The target is a GYD domain-containing protein from a Deltaproteobacteria bacterium.

Target sequence: MIQINNAKLLKGYDHWKNEFEKESNIQMRERAGIKVLAYGWNEERERMYSVVEIESPESVKQVLMSPEGMQAIQDAGVDMTSMEMIPLT

Starting nanobody, numbered sequentially along the chain: EVQLVESGGGLVQAGGSLRLSCAASGSIEDVFSMRWYRQAPGKQRELVASIIFNGTTKYVDSVKGRFTISRDNAENTLYLQMNSLKPEDTAVYYCWDWVISDEIRDYWGQGTQVTVSS

Predicted starting complex, target first:
Amino acid sequence: MIQINNAKLLKGYDHWKNEFEKESNIQMRERAGIKVLAYGWNEERERMYSVVEIESPESVKQVLMSPEGMQAIQDAGVDMTSMEMIPLT
Amino acid sequence: EVQLVESGGGLVQAGGSLRLSCAASGSIEDVFSMRWYRQAPGKQRELVASIIFNGTTKYVDSVKGRFTISRDNAENTLYLQMNSLKPEDTAVYYCWDWVISDEIRDYWGQGTQVTVSS
Repeated sequence: MIQINNAKLLKGYDHWKNEFEKESNIQMRERAGIKVLAYGWNEERERMYSVVEIESPESVKQVLMSPEGMQAIQDAGVDMTSMEMIPLT
Repeated sequence: EVQLVESGGGLVQAGGSLRLSCAASGSIEDVFSMRWYRQAPGKQRELVASIIFNGTTKYVDSVKGRFTISRDNAENTLYLQMNSLKPEDTAVYYCWDWVISDEIRDYWGQGTQVTVSS
């Protein structure tokens, strides 16, 4: 299943991109069954967007609701209270 | 299927307090995020307050220091404590839950009216 993720960033896009591309974060997503299709910054809306293919809703939960995943998201500067996850069919 | 039911709205004089509740009518597991929205007549619905599963909260500036969002994890009940109410707080208040379970989806409540008289 494919979904669009987006959120505000507290530490800027370059910081987020560096964290997002770290090998440990790539491996965390791979273990959870998350394949990144695209990502970028929307200047007008001032939000990060990513498009991911996930194996199941459990894949998202393993990242977002685990201590390791929460720390990685916080380190990347994602404002989790702004996060949106939009499933595509 | 889950339905969200708001309660605790009503008529109150300016400066007064109300506590809104949002209870699930079914079983909700793995709630990621919960929010209160409000919509005044003729206006767009706006975010009021948000809380995520780890307790992190956020508020729109106009309610900071006056409103408090909280939840009871054991009962899956969301609360909004509203103090120092102003006429501009008059709106229908909606609860909203974002759930990661067999699907990733949201649920909306039907709304509860809050009216603040001057």

All structures and effects on binding described here are computed predictions, not measurements.

## Round 1: D30G

Binder D30, in CDR1, lies against target K61 and forms a salt bridge with it. Compared with the starting design, D30G is predicted to reduce affinity. No reliable binding pose emerges, so the new contacts are unknown. Glycine removes the side chain altogether and may loosen the loop.

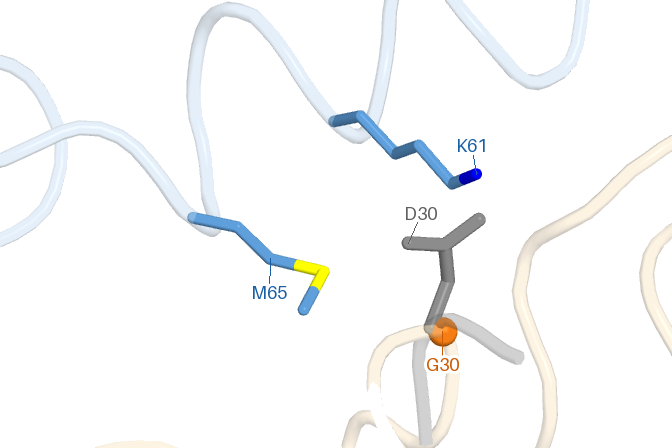
D30G near target K61 and M65, with the old side chain gray, the new one orange and target residues blue. Each close-up shows one of several predicted models, with close polar atoms joined by dashes; only those that persist from model to model count as bonds in the text.

## Round 2: R35L

Binder R35, in CDR1, hydrogen-bonds to the backbone of target M83. After R35L, the binder is expected to lose affinity relative to the parent, still the starting design. The model cannot place this variant with confidence. Leucine is shorter and has no side-chain donor, so it probably gives up an anchor to the target backbone.

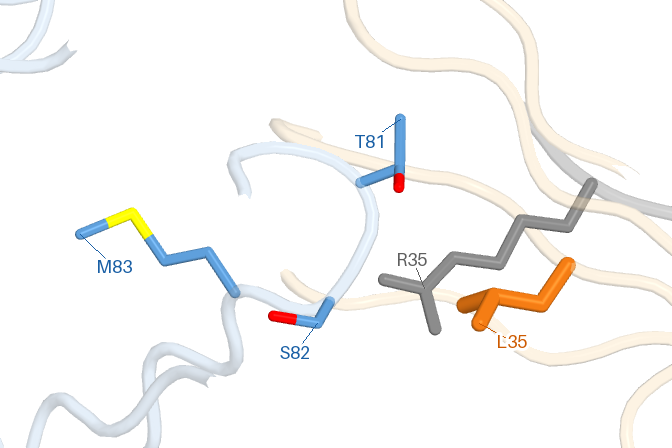
R35L with target T81, S82 and M83.

## Round 3: D102T

Binder D102, in CDR3, only grazes target P57. For this binder, D102T is modelled as binding-neutral, and the parent stays. Threonine makes the same marginal contact, suggesting that the negative charge contributes little.

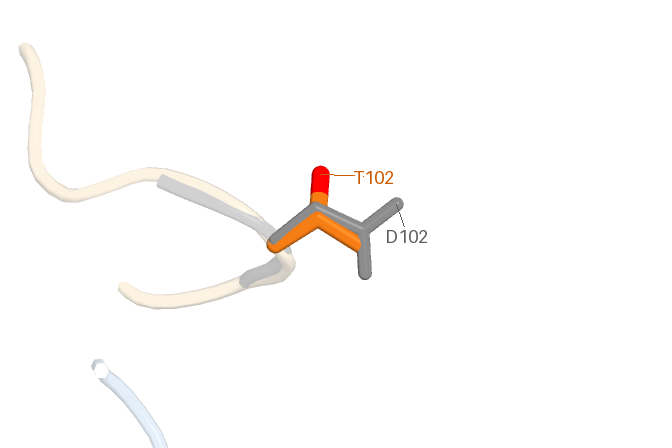
D102T, with no target residue close enough to draw.

## Round 4: F32V

Binder F32, in CDR1, rests on a hydrophobic patch of target L64, M80, M83 and M85. Checked in silico, F32V looks like a wash and is not kept. Valine only brushes target L64, M65 and M80, but binder I100 gains contact with target V60, and binder I104 with target M85. This CDR3 packing may offset the missing ring.

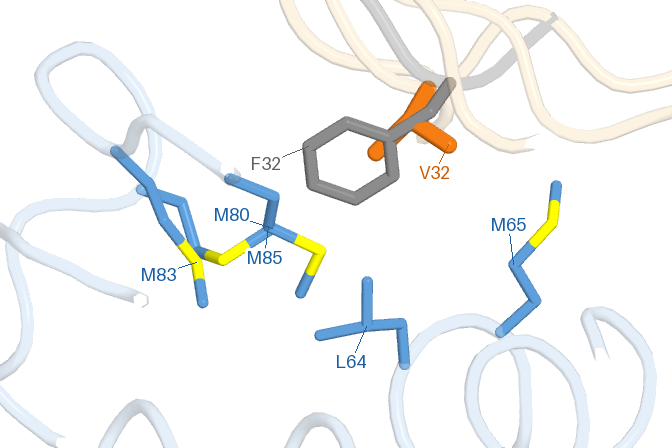
F32V with target L64, M65, M80, M83 and M85.

## Round 5: D30M

Methionine replaces the binder aspartate paired with target K61. In silico, D30M should not alter affinity, so the parent stands. The new side chain lies along target K61, L64 and M65, while binder E29 takes up a salt bridge to the lysine. Position 30 apparently need not supply the charge itself.

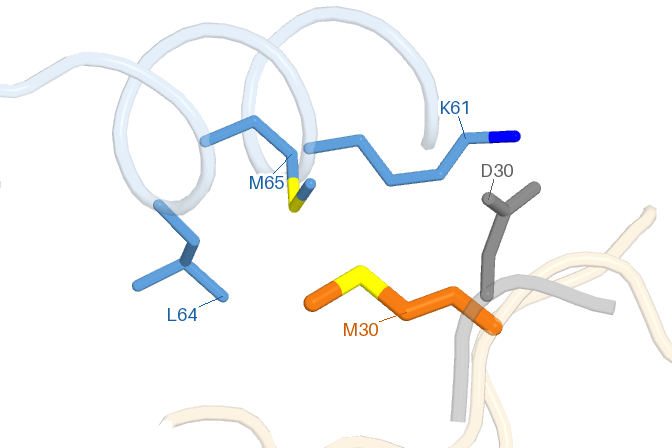
D30M with target K61, L64 and M65.

## Round 6: I52V

Binder I52, in CDR2, sits against target M80 and T81. With I52V, the target is predicted to be held more tightly, and this design becomes the parent. Valine keeps the same partners, so the contacts do not explain the gain. A slightly smaller branched side chain may simply fit more comfortably.

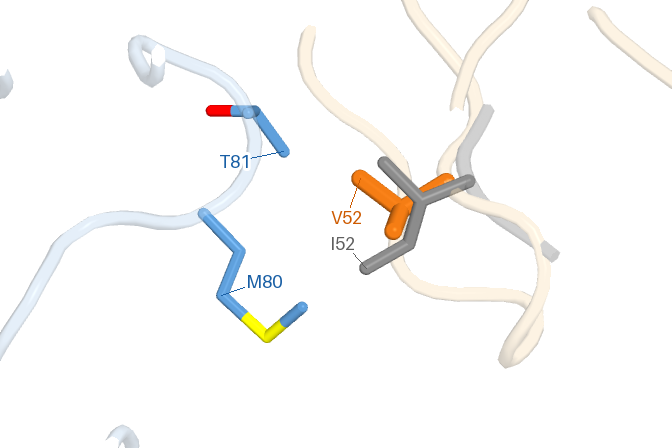
I52V with target M80 and T81.

## Round 7: F32Y

In the I52V parent, binder F32 touches target L64, M65, M80, M83 and M85. F32Y is predicted to reduce affinity and is dropped. Tyrosine keeps target L64, M65 and M83 but loses M80 and M85. In this background, the added hydroxyl may shift the ring on the nonpolar patch.

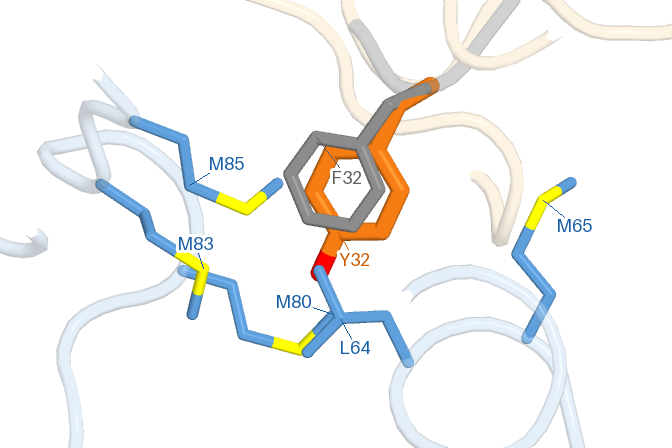
F32Y with target L64, M65, M80, M83 and M85.

## Round 8: F32I

Isoleucine replaces the same binder ring on the methionine-rich patch. After F32I, computed affinity is on a par with the parent, which is retained. Isoleucine contacts only target L64. Binder D30 picks up target M65 and binder F53 picks up target M80, while binder I100 leaves target P57. Neighbors again seem to compensate for a smaller side chain.

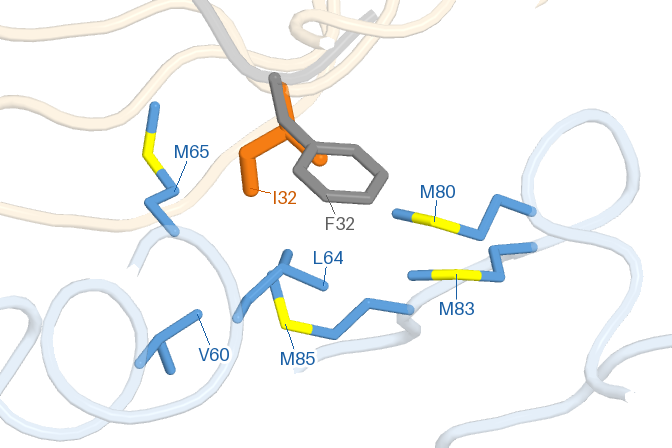
F32I with target V60, L64, M65, M80, M83 and M85.

## Round 9: D102M

Binder D102 sits at the fringe of the interface, just reaching target P57. D102M is predicted to hinder binding and is discarded. Methionine makes no closer contact, so the interface offers no explanation. Since threonine is tolerated, exposing a long nonpolar side chain is a likelier cause than losing the charge.

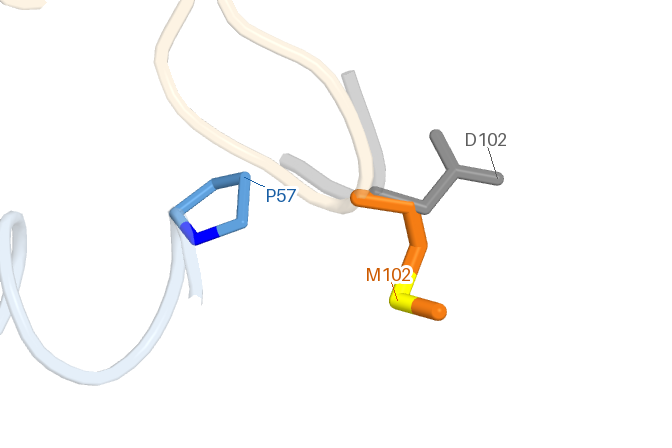
D102M with target P57.

## Round 10: W98L

Binder W98, in CDR3, leans on M85 in a target strand. Checked in silico, W98L looks like an upgrade and joins I52V in the parent. Leucine keeps that contact, and binder I104 now reaches target M85 too. Binder S50 gains a hydrogen bond to the target T81 backbone, and the binder I100 backbone gains one to target K61. Removing the bulky indole may let the surfaces settle closer.

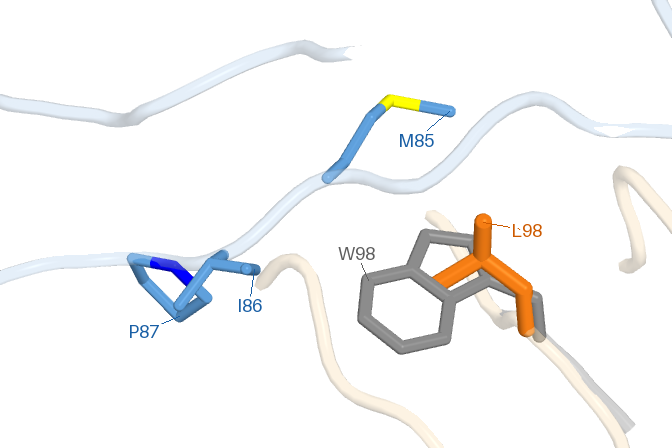
W98L with target M85, I86 and P87.

## Round 11: F32Y

Binder F32 still covers target L64, M65, M80, M83 and M85 in the parent carrying W98L. In silico, F32Y should leave affinity about unchanged, and it is not adopted. Tyrosine again loses target M80 but this time holds M85. That may explain the difference from round 7, and it suggests that a substitution's cost depends on its surroundings.

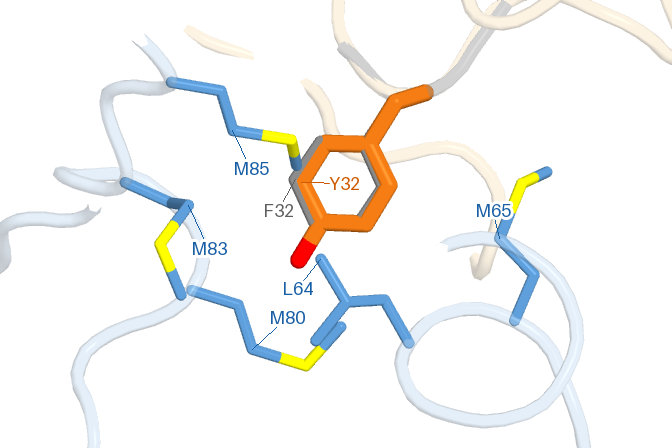
F32Y in the W98L background, with target L64, M65, M80, M83 and M85.

## Round 12: D30N

Binder D30 forms its salt bridge with target K61. With D30N, the target is expected to be held about equally tightly, so aspartate stays. Asparagine hydrogen-bonds to the lysine instead, while the binder I100 backbone loses its bond to it. A neutral polar partner seems sufficient here.

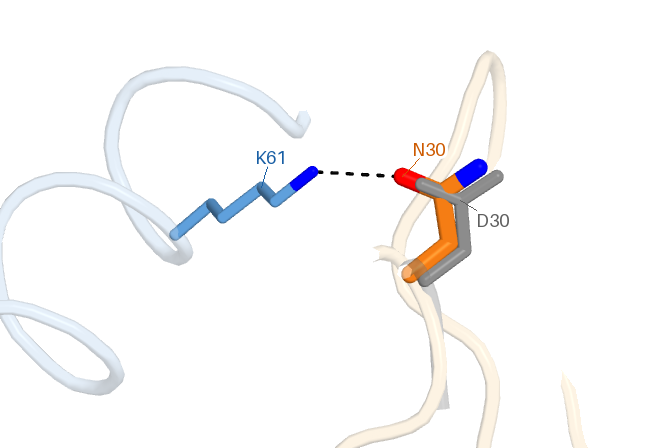
D30N with target K61.

## Round 13: N54F

Binder N54, in CDR2, touches target M70. Compared with the parent, N54F is predicted to reduce affinity and is set aside. Phenylalanine reaches both target M70 and M80, so lost contact is not the reason. The ring may crowd the site, or the loop may prefer asparagine for its shape.

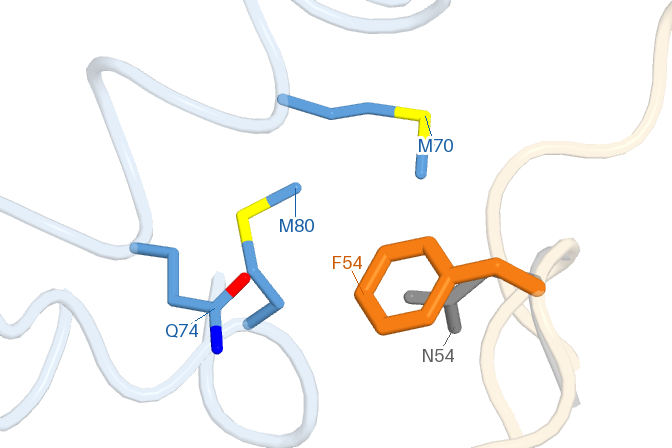
N54F with target M70, Q74 and M80.

## Round 14: I100Y

Binder I100, in CDR3, contacts target P57, K61 and M85, and its backbone hydrogen-bonds to that lysine. After I100Y, the binder is expected to lose affinity, and the parent is unchanged. Tyrosine lies against target V60 and K61, without the hydrogen bond or the other contacts. Binder F32 also loses target L64 and M85, suggesting that the large ring disturbs neighboring packing.

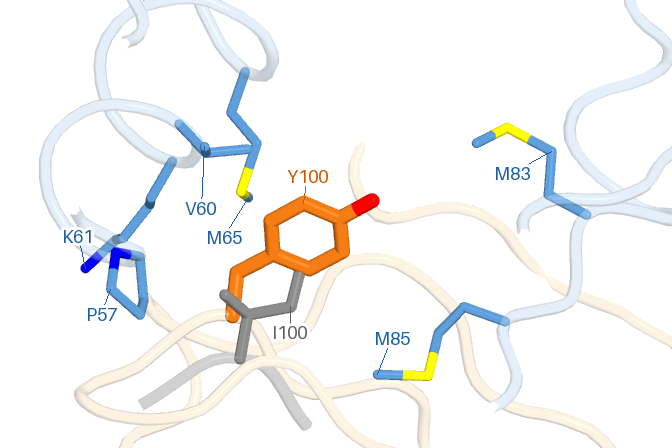
I100Y with target P57, V60, K61, M65, M83 and M85.

## Round 15: S50D

Binder S50, in CDR2, touches target T81 and hydrogen-bonds to its backbone. S50D is predicted to hinder binding severely and is rejected. Aspartate keeps the contact but not the bond. Binder V52 loses target T81, binder N54 loses target M70, and binder F32 trades target M85 for M70. A carboxylate cannot donate to a backbone carbonyl and is costly to bury, which probably unsettles this region.

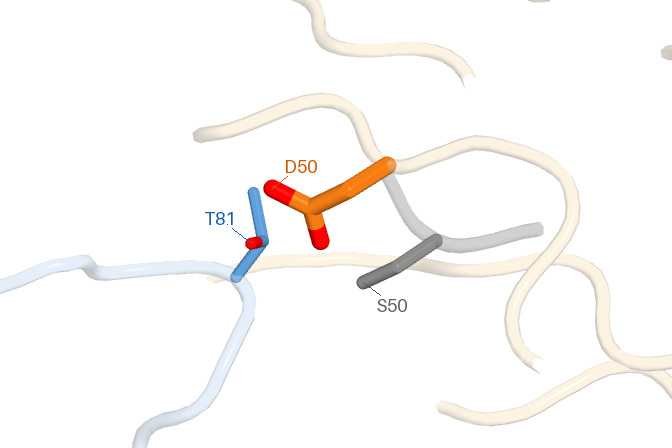
S50D with target T81.

## Round 16: D30V

Valine replaces binder D30, the salt-bridge partner of target K61. Checked in silico, D30V looks roughly even with the parent and is not kept. Valine touches target M65, and binder E29 again pairs with the lysine. Binder I100 loses target P57 and M85 and its backbone bond to target K61. As with methionine, the neighboring glutamate may cover for the missing charge.

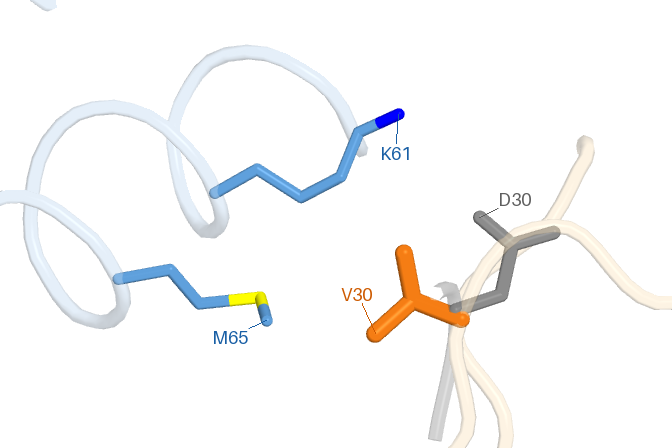
D30V with target K61 and M65.

## Round 17: S101N

Binder S101, in CDR3, makes only glancing contact with target P57. In silico, S101N should raise affinity, and it is carried forward with I52V and W98L. Asparagine is just as peripheral. Binder D30 gains packing against target K61, while binder I100 loses its backbone bond to that lysine and its contacts with target P57 and M85. These shifts do not clearly explain the gain, which may come from loop conformation.

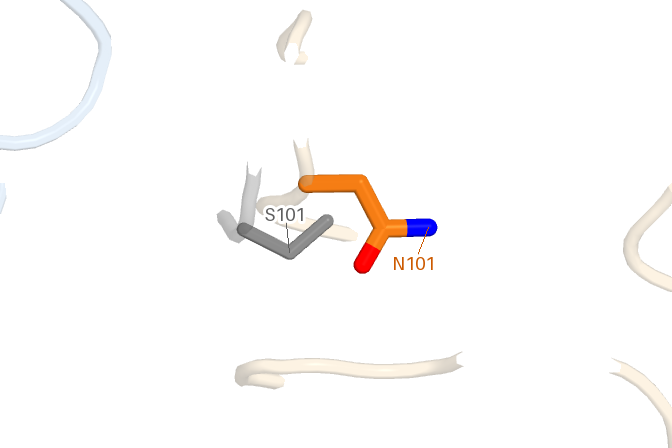
S101N, with no target residue close enough to draw.

## Round 18: T56L

Binder T56, in CDR2, lightly touches target T81. With T56L, the target is predicted to be held about as tightly as before, and the parent stays. Leucine makes fuller contact with target T81, but extra nonpolar surface here seems to add little.

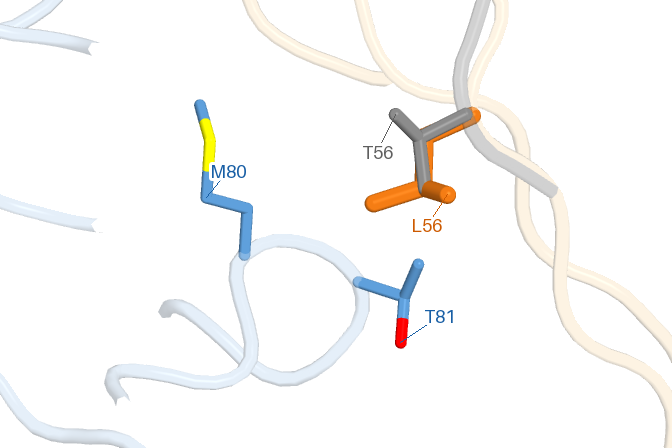
T56L with target M80 and T81.

## Round 19: R35F

Binder R35 now hydrogen-bonds to the backbone of both target T81 and M83. R35F is predicted to reduce affinity sharply and is not adopted. As with leucine, no dependable pose results. Neither side chain can donate hydrogen bonds, which supports the inference that arginine anchors the binder here.

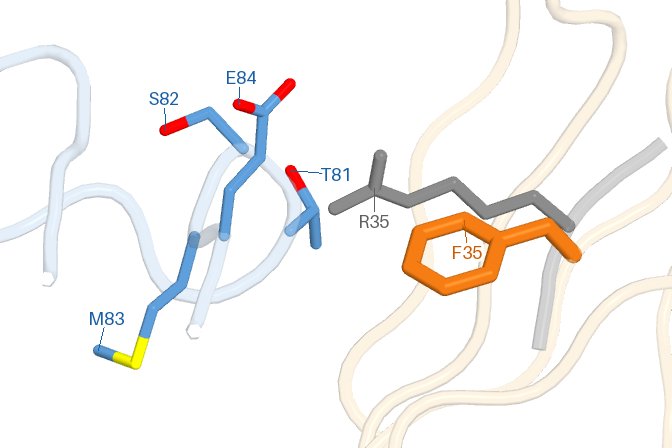
R35F with target T81, S82, M83 and E84.

## What this target wants

The best design comes from round 17 and carries I52V, W98L and S101N. It is predicted to bind far better than the starting design, with a confidently modelled interface.

Final sequence: EVQLVESGGGLVQAGGSLRLSCAASGSIEDVFSMRWYRQAPGKQRELVASIVFNGTTKYVDSVKGRFTISRDNAENTLYLQMNSLKPEDTAVYYCWDLVINDEIRDYWGQGTQVTVSS

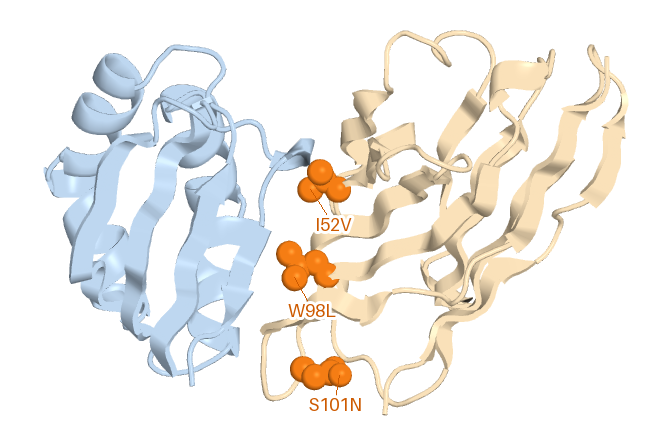
The final complex, with the target pale blue, the binder pale orange and the substituted side chains as orange spheres.

The predictions favor hydrogen-bond donors facing the target backbone around T81 and M83, supplied by binder R35 and S50. The largest predicted losses come from phenylalanine at 35 and aspartate at 50.

They also favor moderately sized nonpolar side chains on the methionine-rich surface: binder V52 against target M80 and T81, and binder L98 against target M85. Binder F32 spans the patch, though valine and isoleucine do about as well and tyrosine is at best neutral. Binder F53 on target M65 and M70, binder I104 on target P57, V60 and M85, and the salt bridge from binder K58 to target D79 also carry the modelled interface but remain untested.

Target K61 pairs with binder E29 and D30 and lies against binder I100. Position 30 accepts charged, polar or nonpolar side chains, but glycine is disfavored. At the fringe, the predictions favor asparagine at 101 and a small polar residue at 102. They argue against methionine at 102 and against aromatic rings at 54 and 100, even where a ring reaches new target residues.